# Mutating a nanobody against a Bacteroidota cupin protein

The target is a cupin type-2 domain-containing protein from Bacteroidota, possibly just one domain of it.

Target sequence: MTKFEKGKVFKATEVIDYTDGGVVSKEFIHSNAGSVTVFSFDAGQGLSEHTAPYDALLQVIDGVMELTVEDKVFDIKSGESFVIPSGARHSVKANERFKMVITMIRG

Starting nanobody: EVQLVESGGGLVQPGGSLTLSCAASGFTGIPLFSAWYRQAPGKKRELVAFIDRDGVTKYMDSVKGRFTISRDNAKNSVYLQMNSLRAEDTAVYYCAALGAVTYKESWGQGTLVTVSS

The two are predicted to dock like this:
């Protein structure tokens, strides 16, 4: 809903709060060249299996994300990152709540 | 551009029913998830119901057994069937959806539900 204010120092973990039983996101940047978005996942939430036509960089900034890519399961901890290849099937699960930043470059 | 438009809100007596609709346009494909949120005056917005791409649903505890979220992919619409309404269900209800390609969450403008005798 609200555009992200540019030109200000921020901590990504503080930009977005957890919502009980929810998944929330906020875009830092969105353009024809790509996007950078922060997500918070409450425990028990996730994203069902899907694909995207661009590489996606996932950076976990709080908690632990369970990421499944092409049937392989990875636990990605705070401070760790993963690049999902374009076209790869993947899903996300929050066994415990977590926050991440996803970057997509279109081009 | 993605647009979500809620409808179906109104005034209803306790114990009554309403169906909220959320019509989507501009999406490429089926959203990763769709959800209904609500916000009463002076309260934080809260998740009411959630449906993912596989059709898995989740509900806040206070609405379980009373509310049902559903999706009609042919009409690009998501519904919230609200039964056995109570005064505490009074709120502005918002639909939201996460686009599979853009990873962008989009929100509707909201529809008011008032439950009073």
């Amino acid at each position: 809903m609200t555009k992200f204010e540019k030109g200000k120092v921020f901590k990504a973990t503080e930009v977005i709060d957890y919502t009980d039983g929810g998944v929330v996101s906020k875009e830092f940047i969105h353009s024809n060249a790509g996007s950078v978005t922060v997500f918070s996942f409450d425990a028990g939430q996730g994203l069902s299996e899907h694909t995207a036509p661009y590489d996606a960089l996932l950076q976990v900034i709080d908690g632990v994300m369970e990421l499944t890519v092409e049937d392989k399961v990875f636990d990605i901890k705070s401070g760790e990152s993963f690049v999902i290849p374009s076209g790869a099937r993947h899903s996300v699960k929050a066994n415990e709540r977590f926050k991440m930043v996803i970057t997509m470059i279109r081009g | 551009e993605v647009q979500l438009v809620e409808s179906g809100g109104g005034l209803v007596q306790p114990g009554g029913s309403l169906t909220l609709s959320c019509a989507a346009s501009g999406f490429t494909g089926i959203p990763l998830f769709s959800a209904w949120y609500r916000q009463a005056p002076g309260k934080k917005r809260e998740l009411v119901a959630f449906i993912d791409r596989d059709g898995v649903t989740k509900y806040m505890d206070s609405v379980k057994g009373r509310f049902t979220i559903s999706r009609d992919n042919a009409k690009n619409s998501v519904y919230l069937q609200m039964n056995s309404l109570r005064a505490e269900d009074t709120a502005v209800y918002y639909c939201a959806a996460l686009g599979a390609v853009t990873y962008k969450e989009s929100w509707g403008q909201g529809t008011l539900v008032t439950v009073s005798s």

The site on the target combines strand residues, including Val23 to Ser25, Glu27, His30, Phe39, Leu47 and His90, with loops such as Thr19 to Gly22 and Ser48 to Tyr54. Numbering runs sequentially along each chain and follows no antibody scheme.

Every structure and outcome here is computed, with no binding measurements involved. Each candidate is made from, and compared with, the parent sequence, meaning the best design so far.

## Candidate 1: L98M

Leu98 in CDR3 becomes the more flexible methionine. The starting nanobody cannot be placed reliably on the target, so the leucine's partners are unknown. Predicted binding is weaker. The mutant's placement is just as uncertain, leaving no contacts to explain why.

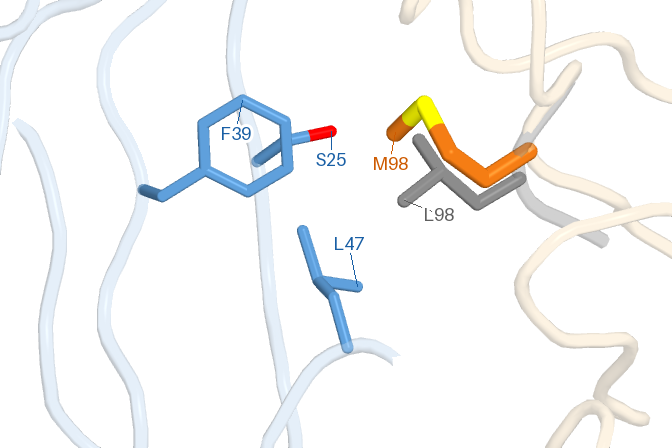
L98M near target Ser25, Phe39 and Leu47, with the old side chain in gray, the new one in orange and target residues in blue. The close-ups each come from a single predicted structure, whose polar contacts are dashed; the discussion ignores those that don't recur across predictions.

## Candidate 2: L32Y

In CDR1, Leu32, which also has no assignable contacts, becomes a larger, aromatic tyrosine. This scores below the parent sequence. Again no dependable binding mode emerges, and the cause stays open.

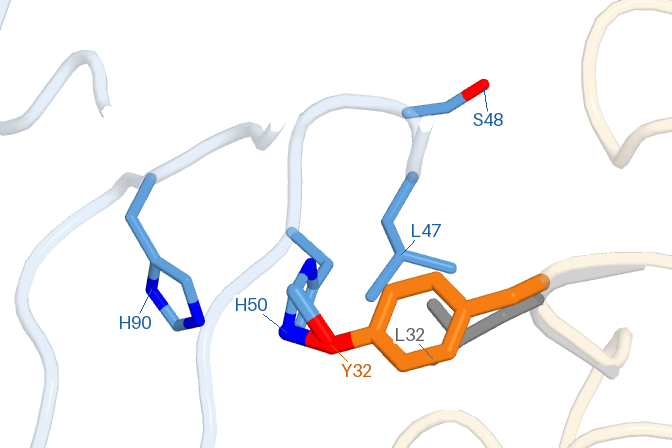
L32Y beside target Leu47, Ser48, His50 and His90.

## Candidate 3: L98M, V101D and E105M

These CDR3 mutations add two methionines and move a negative charge from position 105 to 101, in a loop whose contacts are unresolved. Predicted affinity is about the same. The complex remains ill-defined, and the starting nanobody stays as the parent sequence.

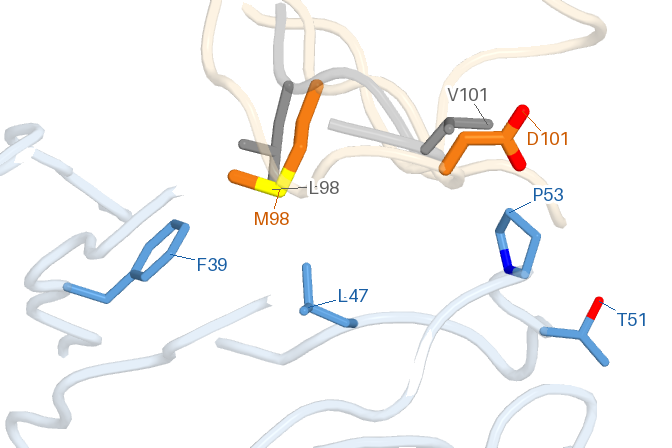
V101D and L98M with target Phe39, Leu47, Thr51 and Pro53.

## Candidate 4: I30R, K104E and E105Q

Ile30 in CDR1 becomes arginine, while in CDR3 Lys104 reverses its charge and Glu105 becomes a neutral amide. None of the three has known partners beforehand. The modelled interface improves, and all three mutations are carried forward.

The nanobody now has a definite position. Its Gln105 lies against target Val24 and hydrogen bonds to Ser25 and to the backbone of Val23 and Ser25. An amide can both donate and accept hydrogen bonds, which may suit this strand better than a carboxylate does. Binder Arg30 makes no consistent contact, and Glu104 sits near the like charge of target Glu27. Gln105 is thus a plausible contributor, though its effect is not isolated.

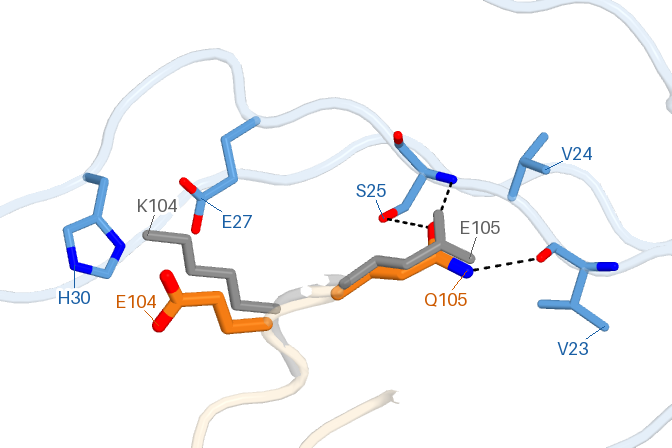
E105Q and K104E with target Val23, Val24, Ser25, Glu27 and His30.

## Candidate 5: L98M

In the new parent sequence, binder Leu98 rests against target Phe39 and Leu47. Swapping it for methionine is predicted to diminish binding. The nanobody also loses its reliable placement, suggesting that branched leucine fits this hydrophobic patch better than a longer, floppier chain.

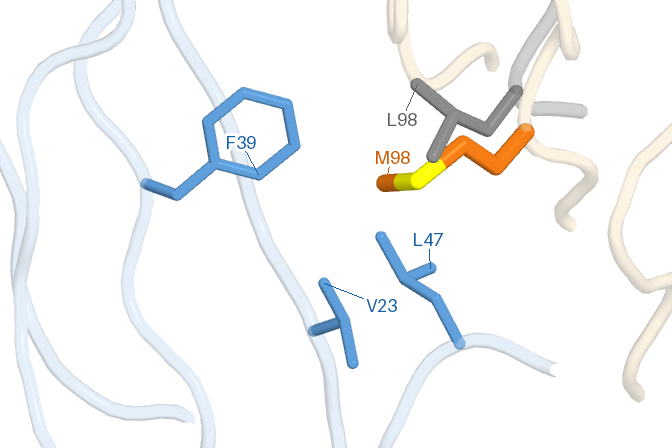
L98M next to target Val23, Phe39 and Leu47.

## Candidate 6: L98M, V101D and E104K

Before these mutations, binder Leu98 touches target Phe39 and Leu47, Val101 touches target Pro53, and Glu104 lies near target Glu27. The candidate scores about level with the parent sequence, which is kept.

Lys104 forms a salt bridge with target Glu27, and Asp101 stays against Pro53. Of leucine's two partners, Met98 keeps only Phe39, and binder Gln105 and Trp107 lose their packing against target Val24. Gains and losses may be cancelling.

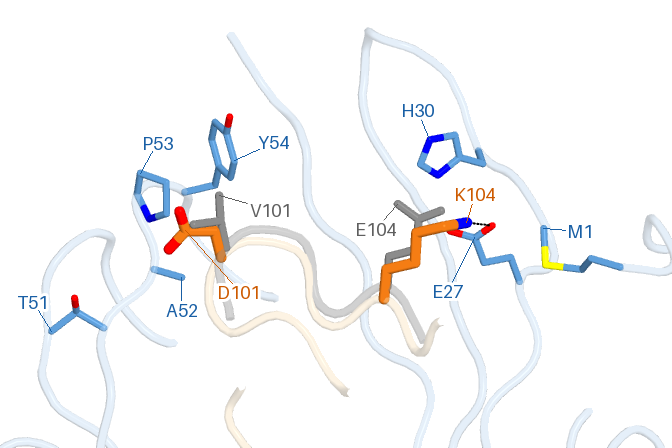
V101D and E104K with target residues including Glu27, His30 and Pro53.

## Candidate 7: L32N, A100I and Y103E

Binder Leu32 contacts target Leu47 and His50, while Ala100 only grazes the target loop from His50 to Ala52. Tyr103 in CDR3 nestles among target Phe39, Leu47, His50, Ile102 and Met104, and hydrogen bonds to His50 and His90.

With all three replaced, predicted affinity falls sharply and no trustworthy complex remains. Putting a charge in place of a ring surrounded by largely hydrophobic neighbours is a likely cause, but the other mutations may share the blame.

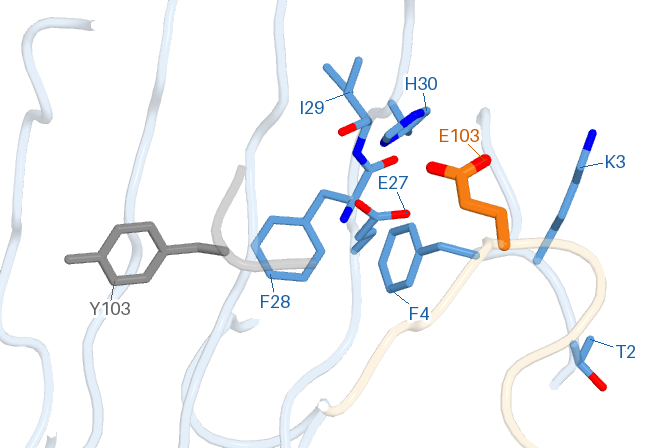
Y103E, with the variant laid onto the earlier design's pose, near target Thr2 to Phe4 and Glu27 to His30.

## Candidate 8: R53K, Y103T and Q105R

Arg53 in CDR2 leans on target Ser48, Tyr103 occupies its hydrophobic and histidine-lined niche, and Gln105 bonds to the target strand at Val23 and Ser25. Predicted binding is much weaker after the three mutations, and the new contacts cannot be read with confidence. Threonine lacks tyrosine's reach and arginine cannot reproduce an amide's bonding pattern, so two anchors may be lost together.

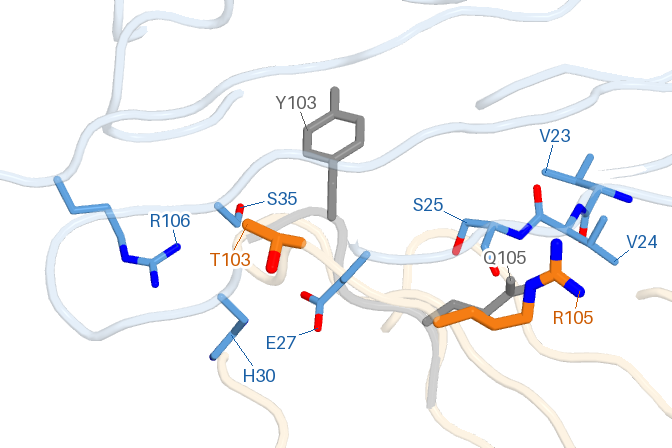
Y103T and Q105R, overlaid on the earlier design's pose, with target residues including Val23 to Ser25, Ser35 and Arg106.

## Candidate 9: L32W, F33L and T102L

In CDR1, Leu32 covers target Leu47 and His50, and Phe33 covers target Val23 and Leu47. Thr102 in CDR3 brushes target Ser35, Met104 and Arg106. This combination scores far below the parent sequence, with no settled orientation. Enlarging one CDR1 side chain while shrinking its neighbour may spoil the fit around target Leu47, although T102L could also matter.

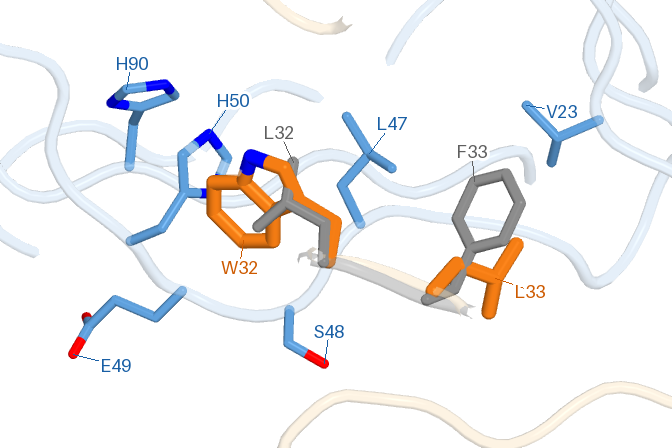
L32W and F33L, superimposed on the earlier design's pose, with target Val23, Leu47 to His50, and His90.

## Candidate 10: R53Q, A100W and Q105Y

Binder Arg53, against target Ser48, becomes glutamine. Large aromatics replace Ala100, which skims target His50 to Ala52, and Gln105, which bonds to target Val23 and Ser25. The modelled interface deteriorates badly, to the point that placement is unreliable. Crowding at the loop and loss of the amide are both possible reasons.

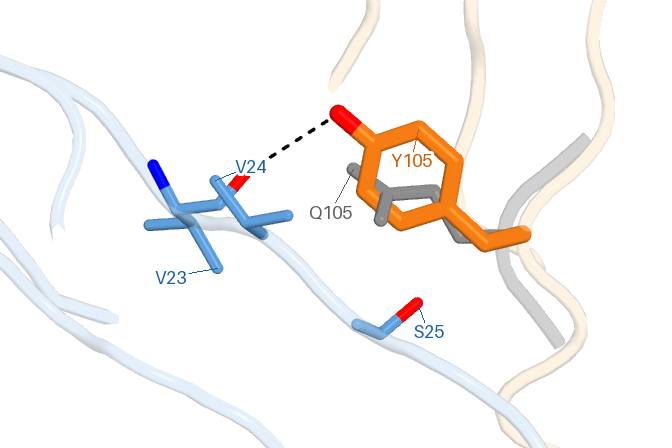
Q105Y alongside target Val23, Val24 and Ser25.

## Candidate 11: E104R

Binder Glu104, close to target Glu27, becomes arginine. Predicted affinity rises, and the mutation joins the parent sequence.

Arg104 makes a salt bridge with target Glu27, hydrogen bonds to His30, and lies against both of them and Met1. Trading repulsion for attraction probably outweighs the loss of a hydrogen bond between binder Asp52 and target Ser48.

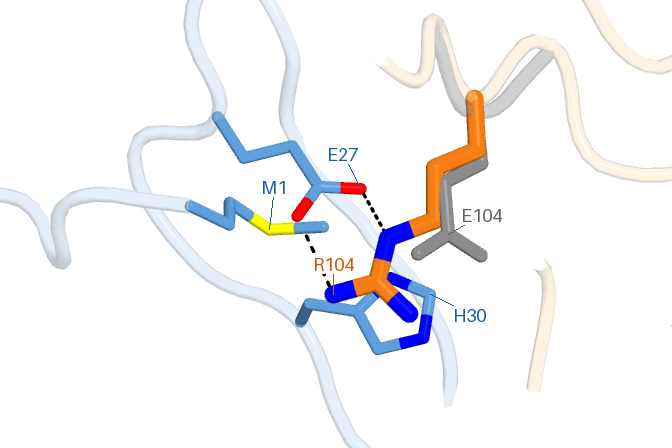
E104R with target Met1, Glu27 and His30.

## Candidate 12: G29S, R104E and Q105E

Gly29 in CDR1, which has no lasting target contact, becomes serine. Glutamates replace Arg104, the partner of target Glu27 and His30, and Gln105 on the target's Val23 to Ser25 strand. Together they are predicted to diminish binding greatly, and no clear binding mode survives. Glu104 presumably restores the repulsion, while a charged Glu105 side chain cannot donate hydrogen bonds. The serine's share is unknown.

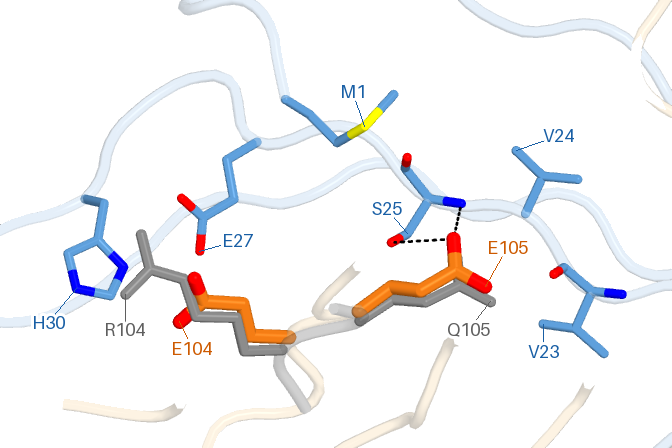
R104E and Q105E near target Met1, Val23 to Ser25, Glu27 and His30.

## Candidate 13: R104N

Short, neutral asparagine replaces binder Arg104, which reaches target Met1, Glu27 and His30. Predicted binding is far weaker. Asn104 makes only glancing contact with Glu27, and the nanobody's framework Tyr37 comes off target Val24. Avoiding a like charge is apparently not enough, and arginine's length and bonding probably count too.

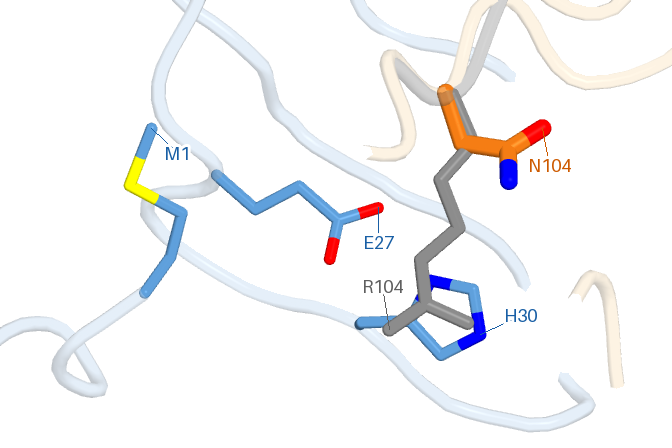
R104N beside target Met1, Glu27 and His30.

## Candidate 14: L32Y, R53S and A100I

Binder Leu32 sits on target Leu47 and His50, while Arg53 and Ala100 lightly touch the target loop, at Ser48 to His50 and His50 to Ala52 respectively. The triple mutant scores below the parent sequence.

Ile100 gains packing and a backbone hydrogen bond with target His50. However, Tyr32 and Ser53 hold no stable contact, and binder Tyr37 loses target Val24. The losses seem to outweigh the gain.

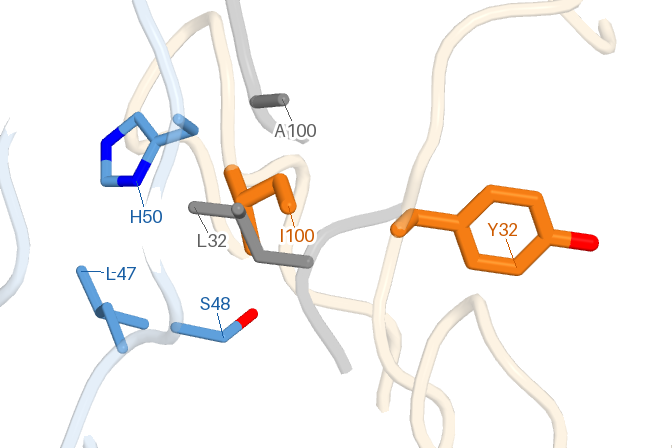
A100I and L32Y with target Leu47, Ser48 and His50.

## Candidate 15: V101D

Val101 in CDR3, which rests on target Pro53, becomes aspartate. This is predicted to boost binding substantially, and it is carried forward.

Asp101 rests on the same proline, so the contacts do not explain the gain. Aspartate might suit the loop's shape or a partly solvated position. Candidates 3 and 6 contain it without net benefit, but they differ elsewhere, and both carry L98M, which may mask its effect.

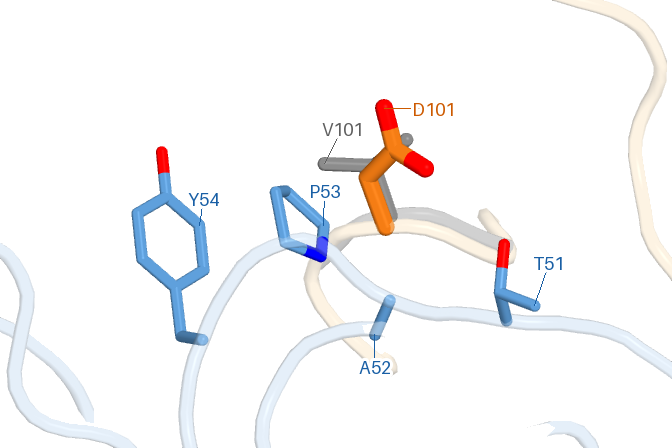
V101D by target Thr51, Ala52, Pro53 and Tyr54.

## Candidate 16: L32Q

Polar glutamine replaces binder Leu32, which lies against target Leu47 and His50. Predicted affinity falls steeply.

Gln32 keeps both contacts and even adds hydrogen bonds to target His50 and the Ser48 backbone. Elsewhere, binder Tyr37 loses target Thr19, and binder Gln105 and Trp107 stop packing against target Val24. The new bonds may fail to repay the cost of stripping water from an amide, or may draw the nanobody away from the strand.

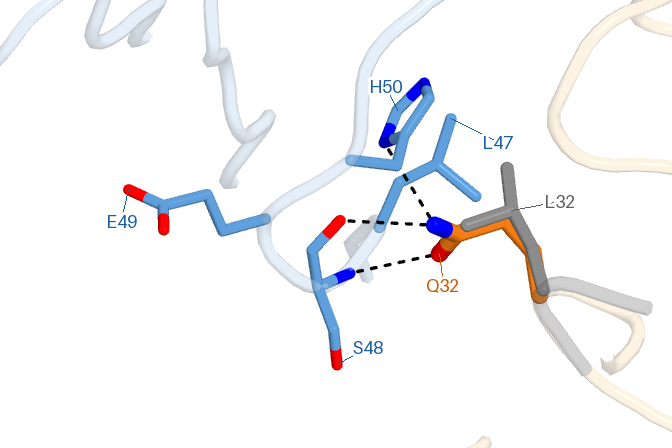
L32Q with target Leu47, Ser48, Glu49 and His50.

## The best design and what the target wants

Candidate 15 is the best overall, carrying I30R, V101D, K104R and E105Q relative to the start. Its predicted binding is far stronger than the starting nanobody's, though the modelled interface is only moderately confident.

Final sequence: EVQLVESGGGLVQPGGSLTLSCAASGFTGRPLFSAWYRQAPGKKRELVAFIDRDGVTKYMDSVKGRFTISRDNAKNSVYLQMNSLRAEDTAVYYCAALGADTYRQSWGQGTLVTVSS

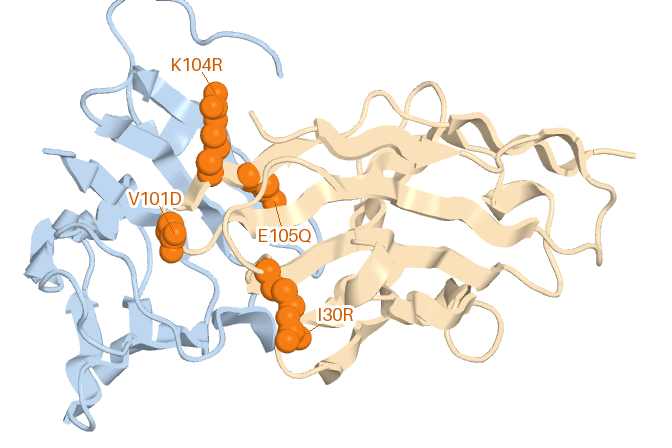
The final complex, with the target in pale blue, the nanobody in pale orange and side chains that differ from the start as orange spheres.

The predictions favor a hydrophobic centre, with binder Leu32, Phe33, Leu98 and Tyr103 gathered around target Leu47, and the latter two also meeting Phe39. Single mutations support leucine at 32 and 98. The case for Phe33, and for Tyr103 with its bonds to two target histidines, rests on contacts and combined mutations.

Around that centre, they favor a long, positive arginine at 104 facing target Glu27 and His30, and aspartate at 101, for reasons that remain unclear. An amide at 105 appears to suit the target's Val23 to Ser25 strand, though it is never changed alone. Framework Tyr37, Leu47 and Trp107 and CDR2 Phe50 and Lys58 of the nanobody add contacts, but their preferences are untested.

The predictions disfavor methionine at 98, glutamine or tyrosine at 32, a short or acidic residue at 104, and the combinations that remove Tyr103 or Gln105. They also caution against gaining a local hydrogen bond at the expense of packing elsewhere, particularly around target Val24.